# Shaping a minibinder against FlhB

The target was FlhB from Methylobacterium, a component of the bacterial flagellar export apparatus, and the sequence used may represent just one domain. Its binding site combined a helical surface, bearing both nonpolar and charged side chains, with neighboring loops rich in polar residues.

Target sequence: MILANPTHYAIALRYDQGENDAPMVLAKGKDLIALRIREIAEKHRIEVVIDKALTRAMYDHVEVDRAIPAEFYRAVANLLVYVITRKGR

Starting minibinder, 89 residues: SRRAQRLYNILKLLILELAAEKKRKKLRAERGGEVSLEELLNPDISGFKISDLDKDDVVNYVRDFVEENGLSEEDFEMMKAMIDEKYAQ

The predicted pose of the binder on its target:
Amino acid sequence: MILANPTHYAIALRYDQGENDAPMVLAKGKDLIALRIREIAEKHRIEVVIDKALTRAMYDHVEVDRAIPAEFYRAVANLLVYVITRKGR
Amino acid sequence: SRRAQRLYNILKLLILELAAEKKRKKLRAERGGEVSLEELLNPDISGFKISDLDKDDVVNYVRDFVEENGLSEEDFEMMKAMIDEKYAQ
């Protein structure tokens, strides 16, 4: 799943299949790098979710190859609900 | 299924949030006012196991989350089954 502020930021998250692991940050990017992340996601049919506020708040507080900080667990859970309910899935 | 996988990812985040909150309460009880804001926002739960959480607390938290976020009773039953499975091991 990719979190994006449409033109400025992108954060790529991987949900590990491990028992109780928080989502892992695979990549993050600003401006041109953010566009590259979104292009790769589209090519591989990875879901892209637009949330300007959450993406901006997370960008400075996440690190590549680290789990997301605990302060974002509930916000990401809410985002996944939005994905489910938005498309009736 | 795709919905079931998304519900499972949500469940993992909710369990992690409960683990983080349990750690926050423990830190405040043991160290009082010496706990920094940073430690409260991002407590260390690296040694966490599902057995550290009371099953009823997990079920109730998930039920409240489902109701607050407009998920269906069917969604709750799927997540409840996943909880049951985690505690059966």

All structures and effects on binding described here came from computation, not experiment. Each round applied one or more mutations to the best design so far, called the incumbent, and only an improvement was carried forward.

## The binder's loop and first helix

In round 1, introducing asparagine 42 to leucine and phenylalanine 48 to leucine was predicted to lower binding sharply. Binder Asn42 had hydrogen-bonded to target Glu71 and to the backbone at Ala70 and Glu71, while binder Phe48 had only grazed target Asn20. The variant could not be placed reliably on the target. Leucine's side chain cannot form hydrogen bonds, which made position 42 the likelier culprit, although the mutations were not tested separately.

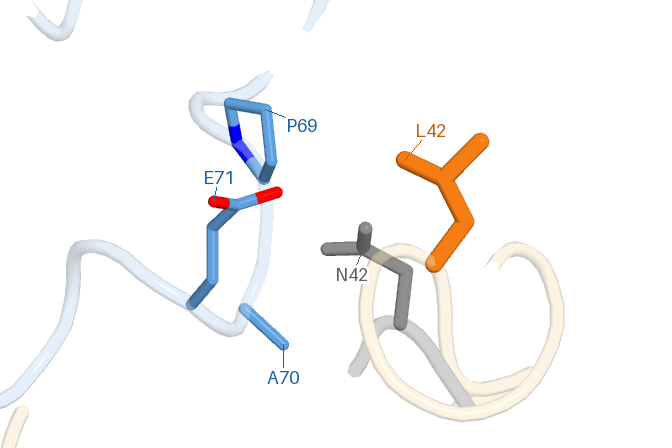
Asparagine 42 to leucine, laid onto the earlier pose near target Pro69, Ala70 and Glu71, with the old side chain gray, the new one orange and target residues blue. Each close-up shows one of several predicted models, with close polar atoms joined by dashes; some don't hold up in repeat predictions, and the text doesn't count them.

In round 2, predicted binding under alanine 20 to tryptophan was impaired. Ala20, in the binder's first helix, had made slight contact with target Ala70, and no trustworthy arrangement of the complex emerged with tryptophan. There may have been too little room for the large indole ring.

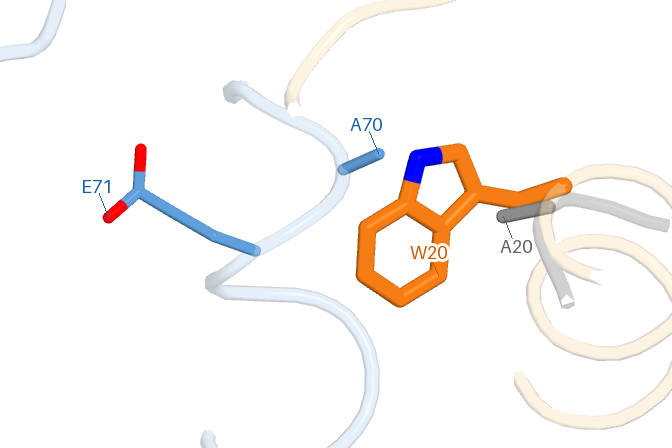
Alanine 20 to tryptophan beside target Ala70 and Glu71.

Round 3 paired asparagine 9 to leucine with isoleucine 10 to valine, a combination computed to be binding-neutral. Before and after, binder position 9 rested against target Tyr15, and position 10 against target Leu80 and Val81. These first-helix contacts apparently tolerated modest changes in polarity and size, but the starting design remained the incumbent.

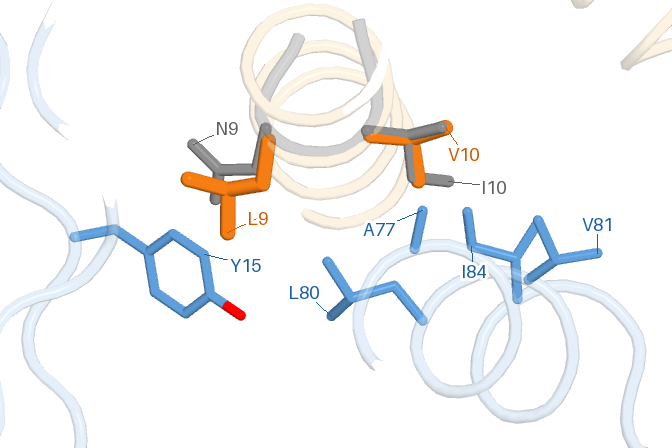
Asparagine 9 to leucine and isoleucine 10 to valine among target Tyr15, Leu80, Val81 and neighbors.

Applied to the incumbent in round 4, leucine 16 to tyrosine strongly disfavored modelled binding. Binder Leu16 had nestled against target Asn20, Ala22 and Tyr73, whereas the variant had no dependable placement. A rigid, hydroxyl-tipped ring probably fitted poorly where the target's loop met its helical surface.

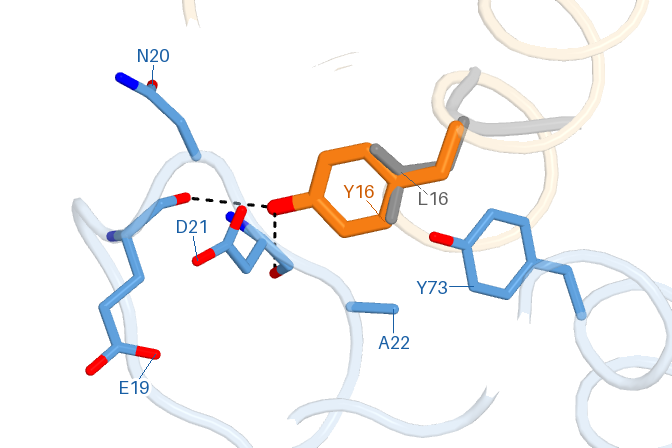
Leucine 16 to tyrosine near target Asn20, Ala22 and Tyr73.

## The binder's ends and the target's acidic loop

Introducing arginine 2 to tyrosine in round 5 was expected to leave binding intact. Arg2, at the start of the binder's first helix, had leaned on target Arg89, and tyrosine found no lasting partner. That contact between like-charged residues seemed to have been worth little. The mutation was not kept.

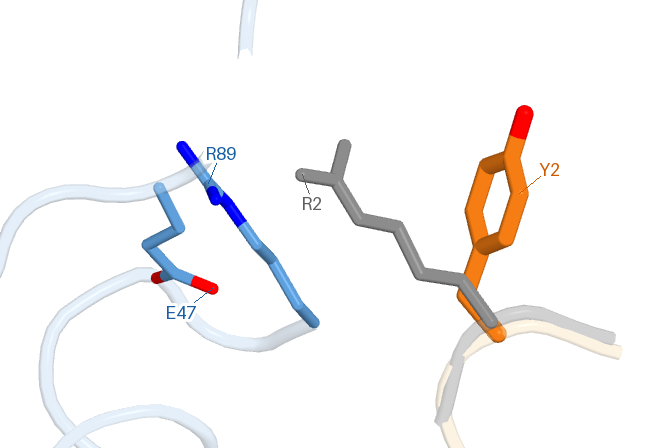
Arginine 2 to tyrosine with target Glu47 and Arg89.

In round 6, computed binding under lysine 86 to glycine was preserved. Lys86, in the binder's fourth helix, had hydrogen-bonded to the backbone of target Glu19, while glycine made no persistent contact. Such a bond may contribute little when water can take its place. The incumbent stood.

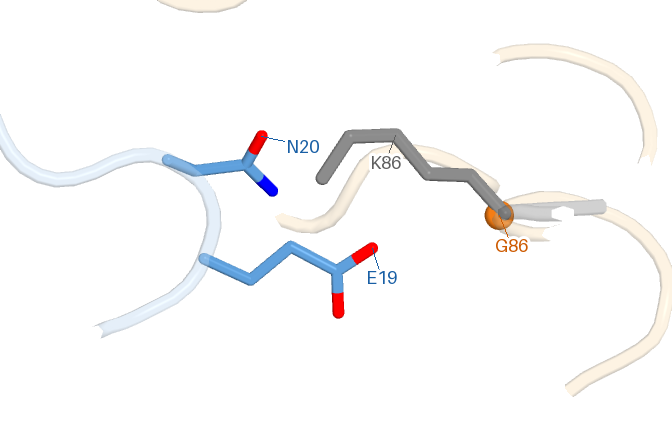
Lysine 86 to glycine near target Glu19 and Asn20.

Leucine 16 to methionine, in round 7, was predicted to be binding-neutral. Methionine still lay against target Asn20 and Tyr73, though no longer Ala22. Elsewhere, binder Lys86 gained a salt bridge to target Glu19, and binder Arg6 lost its packing with target Val83. Taken with the tyrosine result, this suggested that position 16 accepted a flexible nonpolar chain more readily than a bulky ring. Leucine stayed.

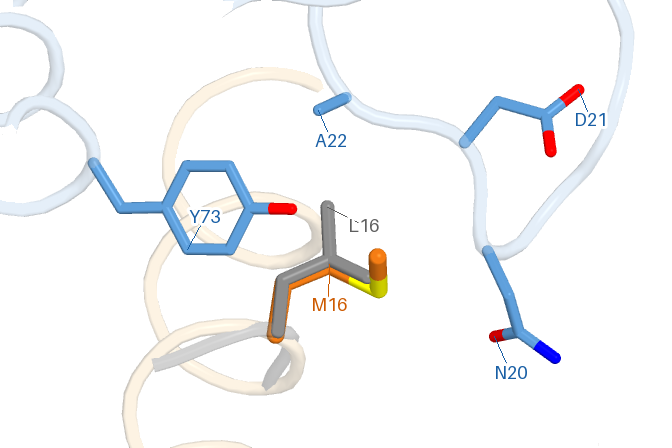
Leucine 16 to methionine beside target Asn20, Asp21, Ala22 and Tyr73.

## The third helix and target Arg74

Applied to the incumbent in round 8, tyrosine 61 to histidine favored predicted binding. Binder Tyr61 had hydrogen-bonded to target Arg74, which the smaller histidine only brushed. However, binder Glu17 now packed against Arg74 and formed a salt bridge with it, and binder Asn42 gained packing against target Pro69. Removing tyrosine may have freed the arginine to take a charged partner, so a lost hydrogen bond need not be a net cost. This variant became the incumbent.

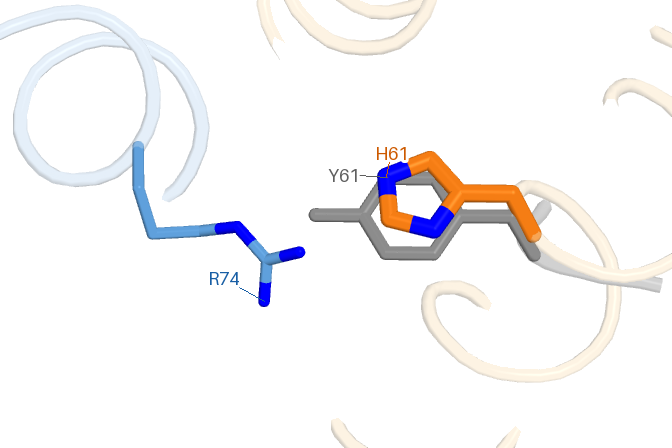
Tyrosine 61 to histidine next to target Arg74.

In round 9, introducing lysine 12 to phenylalanine and glutamate 68 to glutamine left modelled binding intact. In the binder's first helix, Lys12 had hydrogen-bonded to the backbone of target Asp16 and Gly18, whereas phenylalanine lay against target Asp21. In the third helix, glutamine reduced the Glu68 salt bridge with target Arg74 to a glancing contact. Either those polar links were dispensable or the new packing offset their loss. Neither mutation was retained.

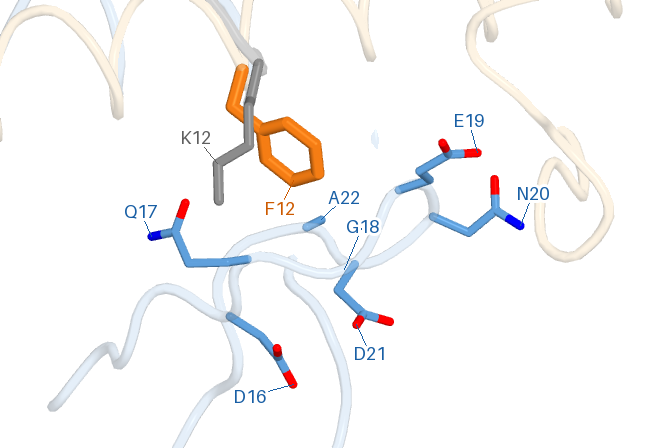
Lysine 12 to phenylalanine along the target loop from Asp16 to Ala22.

## The patch around target Ile84

Round 10 combined arginine 2 to tyrosine, arginine 6 to leucine and leucine 7 to phenylalanine, and predicted binding was improved. Binder position 2, by then without a stable partner, gained light contact with target Glu47, Val83 and Lys87. Position 6 gave up its salt bridge to target Glu47 and its packing with Val83 but stayed against Ile84, as did position 7. Binder Leu16 also picked up packing with target Asn20.

A more nonpolar helix face plausibly suited Ile84. Tyr2 alone had been neutral in the starting design, but no single mutation could be credited here. All three entered the incumbent.

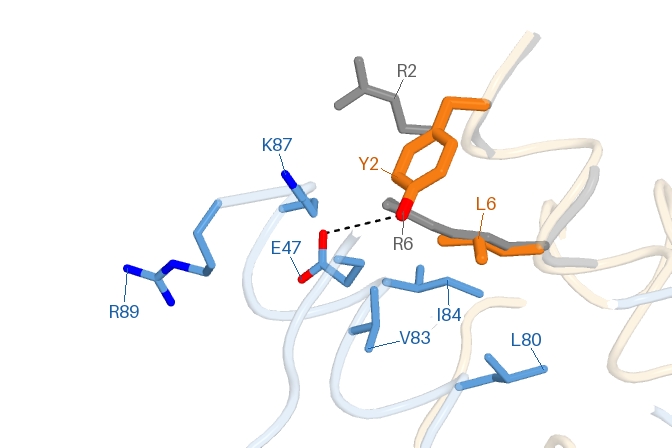
Arginine 6 to leucine and arginine 2 to tyrosine near target Glu47, Val83, Ile84 and Lys87.

In round 11, tyrosine 2 to proline, phenylalanine 7 to leucine and lysine 86 to methionine together were a loss for computed binding. Binder Pro2 lacked tyrosine's light contacts, Leu7 still met target Ile84, and Met86 merely skimmed target Glu19 instead of bonding to its backbone. Binder Leu6 gained packing with target Val83. Since removing Lys86 had been tolerated earlier, losing the aromatic rings was the more plausible cause, though an unproven one. The set was discarded.

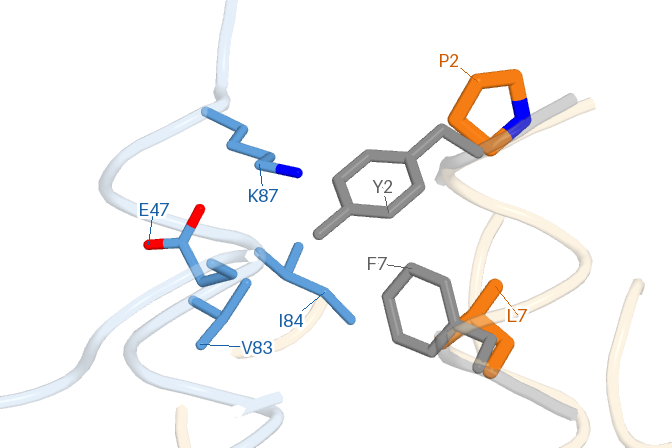
Phenylalanine 7 to leucine and tyrosine 2 to proline with target Glu47, Val83, Ile84 and Lys87.

## Charges around the rim

Applied to the incumbent in round 12, leucine 37 to glutamate favored modelled binding. Neither side chain at this position in the binder's second helix made sustained contact with the target, although nearby binder Leu41 gained packing against target Glu71. Direct contacts did not explain the gain, which may have reflected a shift in how the helix sat. Glu37 was carried forward.

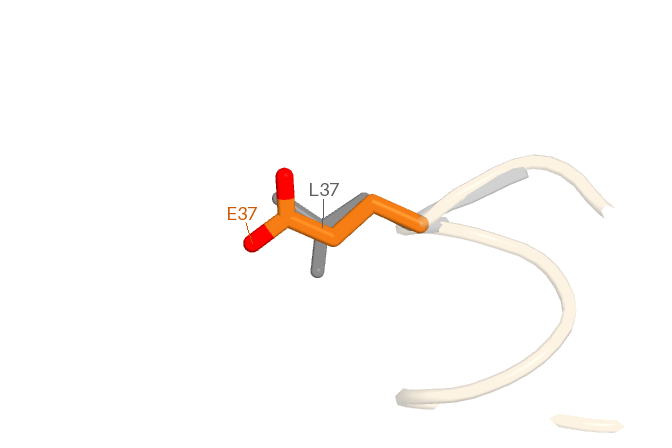
Leucine 37 to glutamate, with no target residue close enough to be drawn.

Introducing glutamate 68 to threonine in round 13 was predicted to leave binding intact. The shorter, uncharged side chain lost the salt bridge to target Arg74 and found no replacement, while binder Lys86 gained one with target Glu19. As in round 9, the charge at position 68 appeared optional, perhaps because binder Glu17 also served Arg74. The incumbent kept its glutamate.

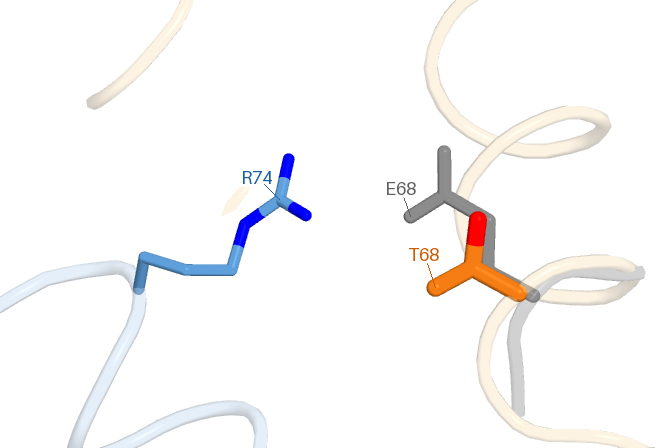
Glutamate 68 to threonine near target Arg74.

In round 14, computed binding under arginine 3 to glutamate and isoleucine 45 to leucine was improved. Binder Arg3 had only grazed target Ile84 and Arg89, whereas glutamate settled against Ile84. Position 45, in the binder's loop, remained in faint contact with target Tyr73, and binder Tyr2 gained a hydrogen bond to target Glu47. Reversing the charge near Arg89 may have eased repulsion, but the contribution of Leu45 could not be separated. Both mutations were kept.

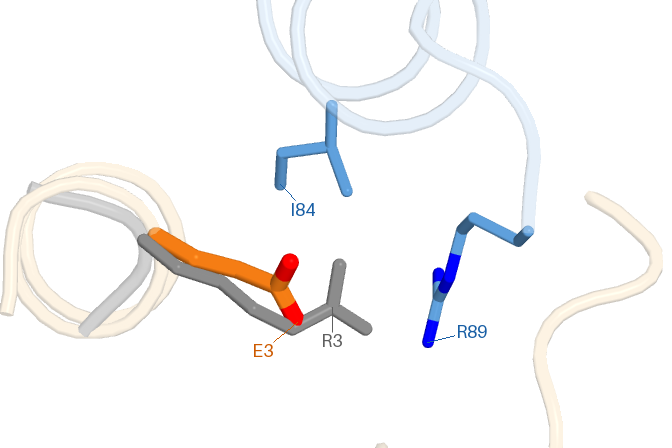
Arginine 3 to glutamate beside target Ile84 and Arg89.

## The surface around target Val81

Phenylalanine 65 to tyrosine, in round 15, was binding-neutral in the prediction. Phe65, in the binder's third helix, had covered target Arg74, Ala77 and Val81. Tyrosine kept the packing with Arg74 and Val81 and hydrogen-bonded to target Asn78 and the backbone at Ala77 and Asn78, but binder Asn69 lost its packing against Val81. That loss, or the cost of stripping water from the hydroxyl, may have cancelled the new bonds. Phenylalanine remained.

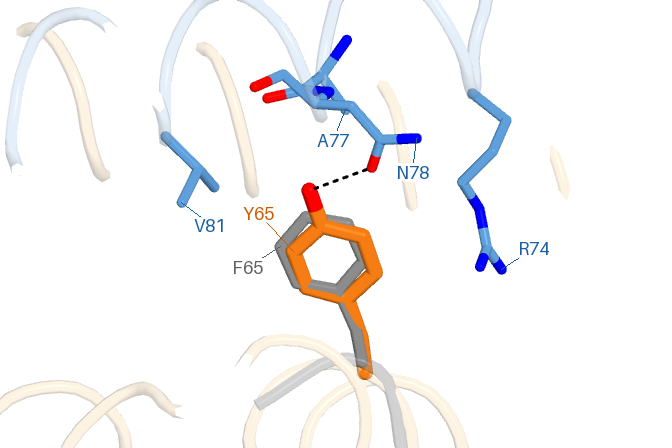
Phenylalanine 65 to tyrosine among target Arg74, Ala77, Asn78 and Val81.

Applied to the incumbent in round 16, proline 43 to phenylalanine and asparagine 69 to aspartate disfavored predicted binding. Binder position 43 lost its slight contact with target Ala70. Binder Asn69 had packed against target Val81, whereas aspartate only brushed Val81 and Asn78. Binder Asn42 also lost its bonds to the backbone of target Ala70 and Glu71, and binder Tyr2 its bond to target Glu47. Proline may have held the loop in shape for Asn42, and a charge may have been unwelcome beside valine. Neither mutation was adopted.

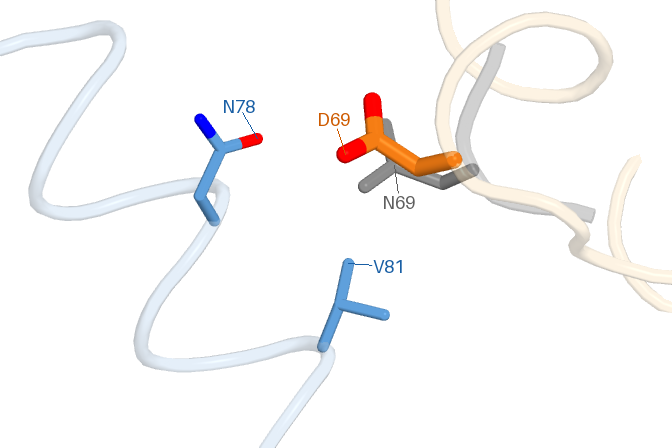
Asparagine 69 to aspartate near target Asn78 and Val81.

## The whole interface

The best design overall was the incumbent from round 14, whose predicted binding was far better than the starting design's and whose interface was modelled with confidence. It carried arginine 2 to tyrosine, arginine 3 to glutamate, arginine 6 to leucine, leucine 7 to phenylalanine, leucine 37 to glutamate, isoleucine 45 to leucine and tyrosine 61 to histidine.

Final sequence: SYEAQLFYNILKLLILELAAEKKRKKLRAERGGEVSEEELLNPDLSGFKISDLDKDDVVNHVRDFVEENGLSEEDFEMMKAMIDEKYAQ

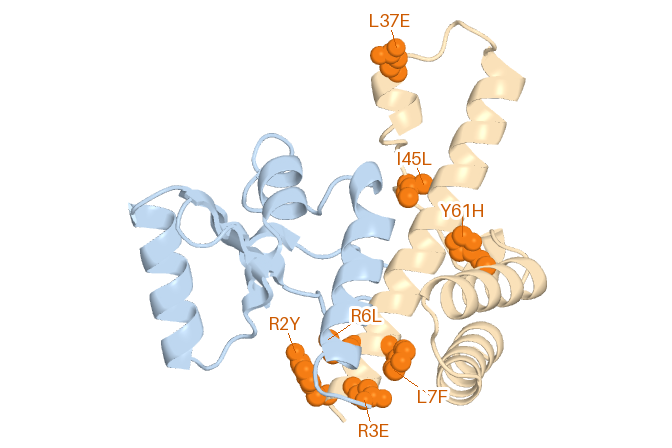
The final complex, with the target pale blue, the binder pale orange and side chains that differ from the start as orange spheres.

The predictions favored a binder that laid nonpolar side chains along the target's helical surface. Binder Leu6 and Phe7 met target Ile84, binder Ile10 met target Leu80 and Val81, and binder Phe65 and Leu71 also covered Val81. Binder Leu13, which was never varied, lay against target Pro23, Tyr73, Val76 and Ala77. Position 16 suited leucine or methionine.

Around that core, they favored binder Asn42 bonding to the target backbone with Pro43 beside it, and histidine at 61 with Glu17 paired to target Arg74. Glutamate at binder position 37 helped without direct contact, while Tyr2 and Glu3 helped only as far as their combined mutations could show. The polar links from binder positions 12, 68 and 86 appeared replaceable.

The clearest choices to avoid, by these predictions, were bulky aromatic rings at binder positions 16 and 20. Combined mutations also argued against replacing Asn42 or Pro43, stripping the rings from positions 2 and 7, or placing an acidic side chain against target Val81.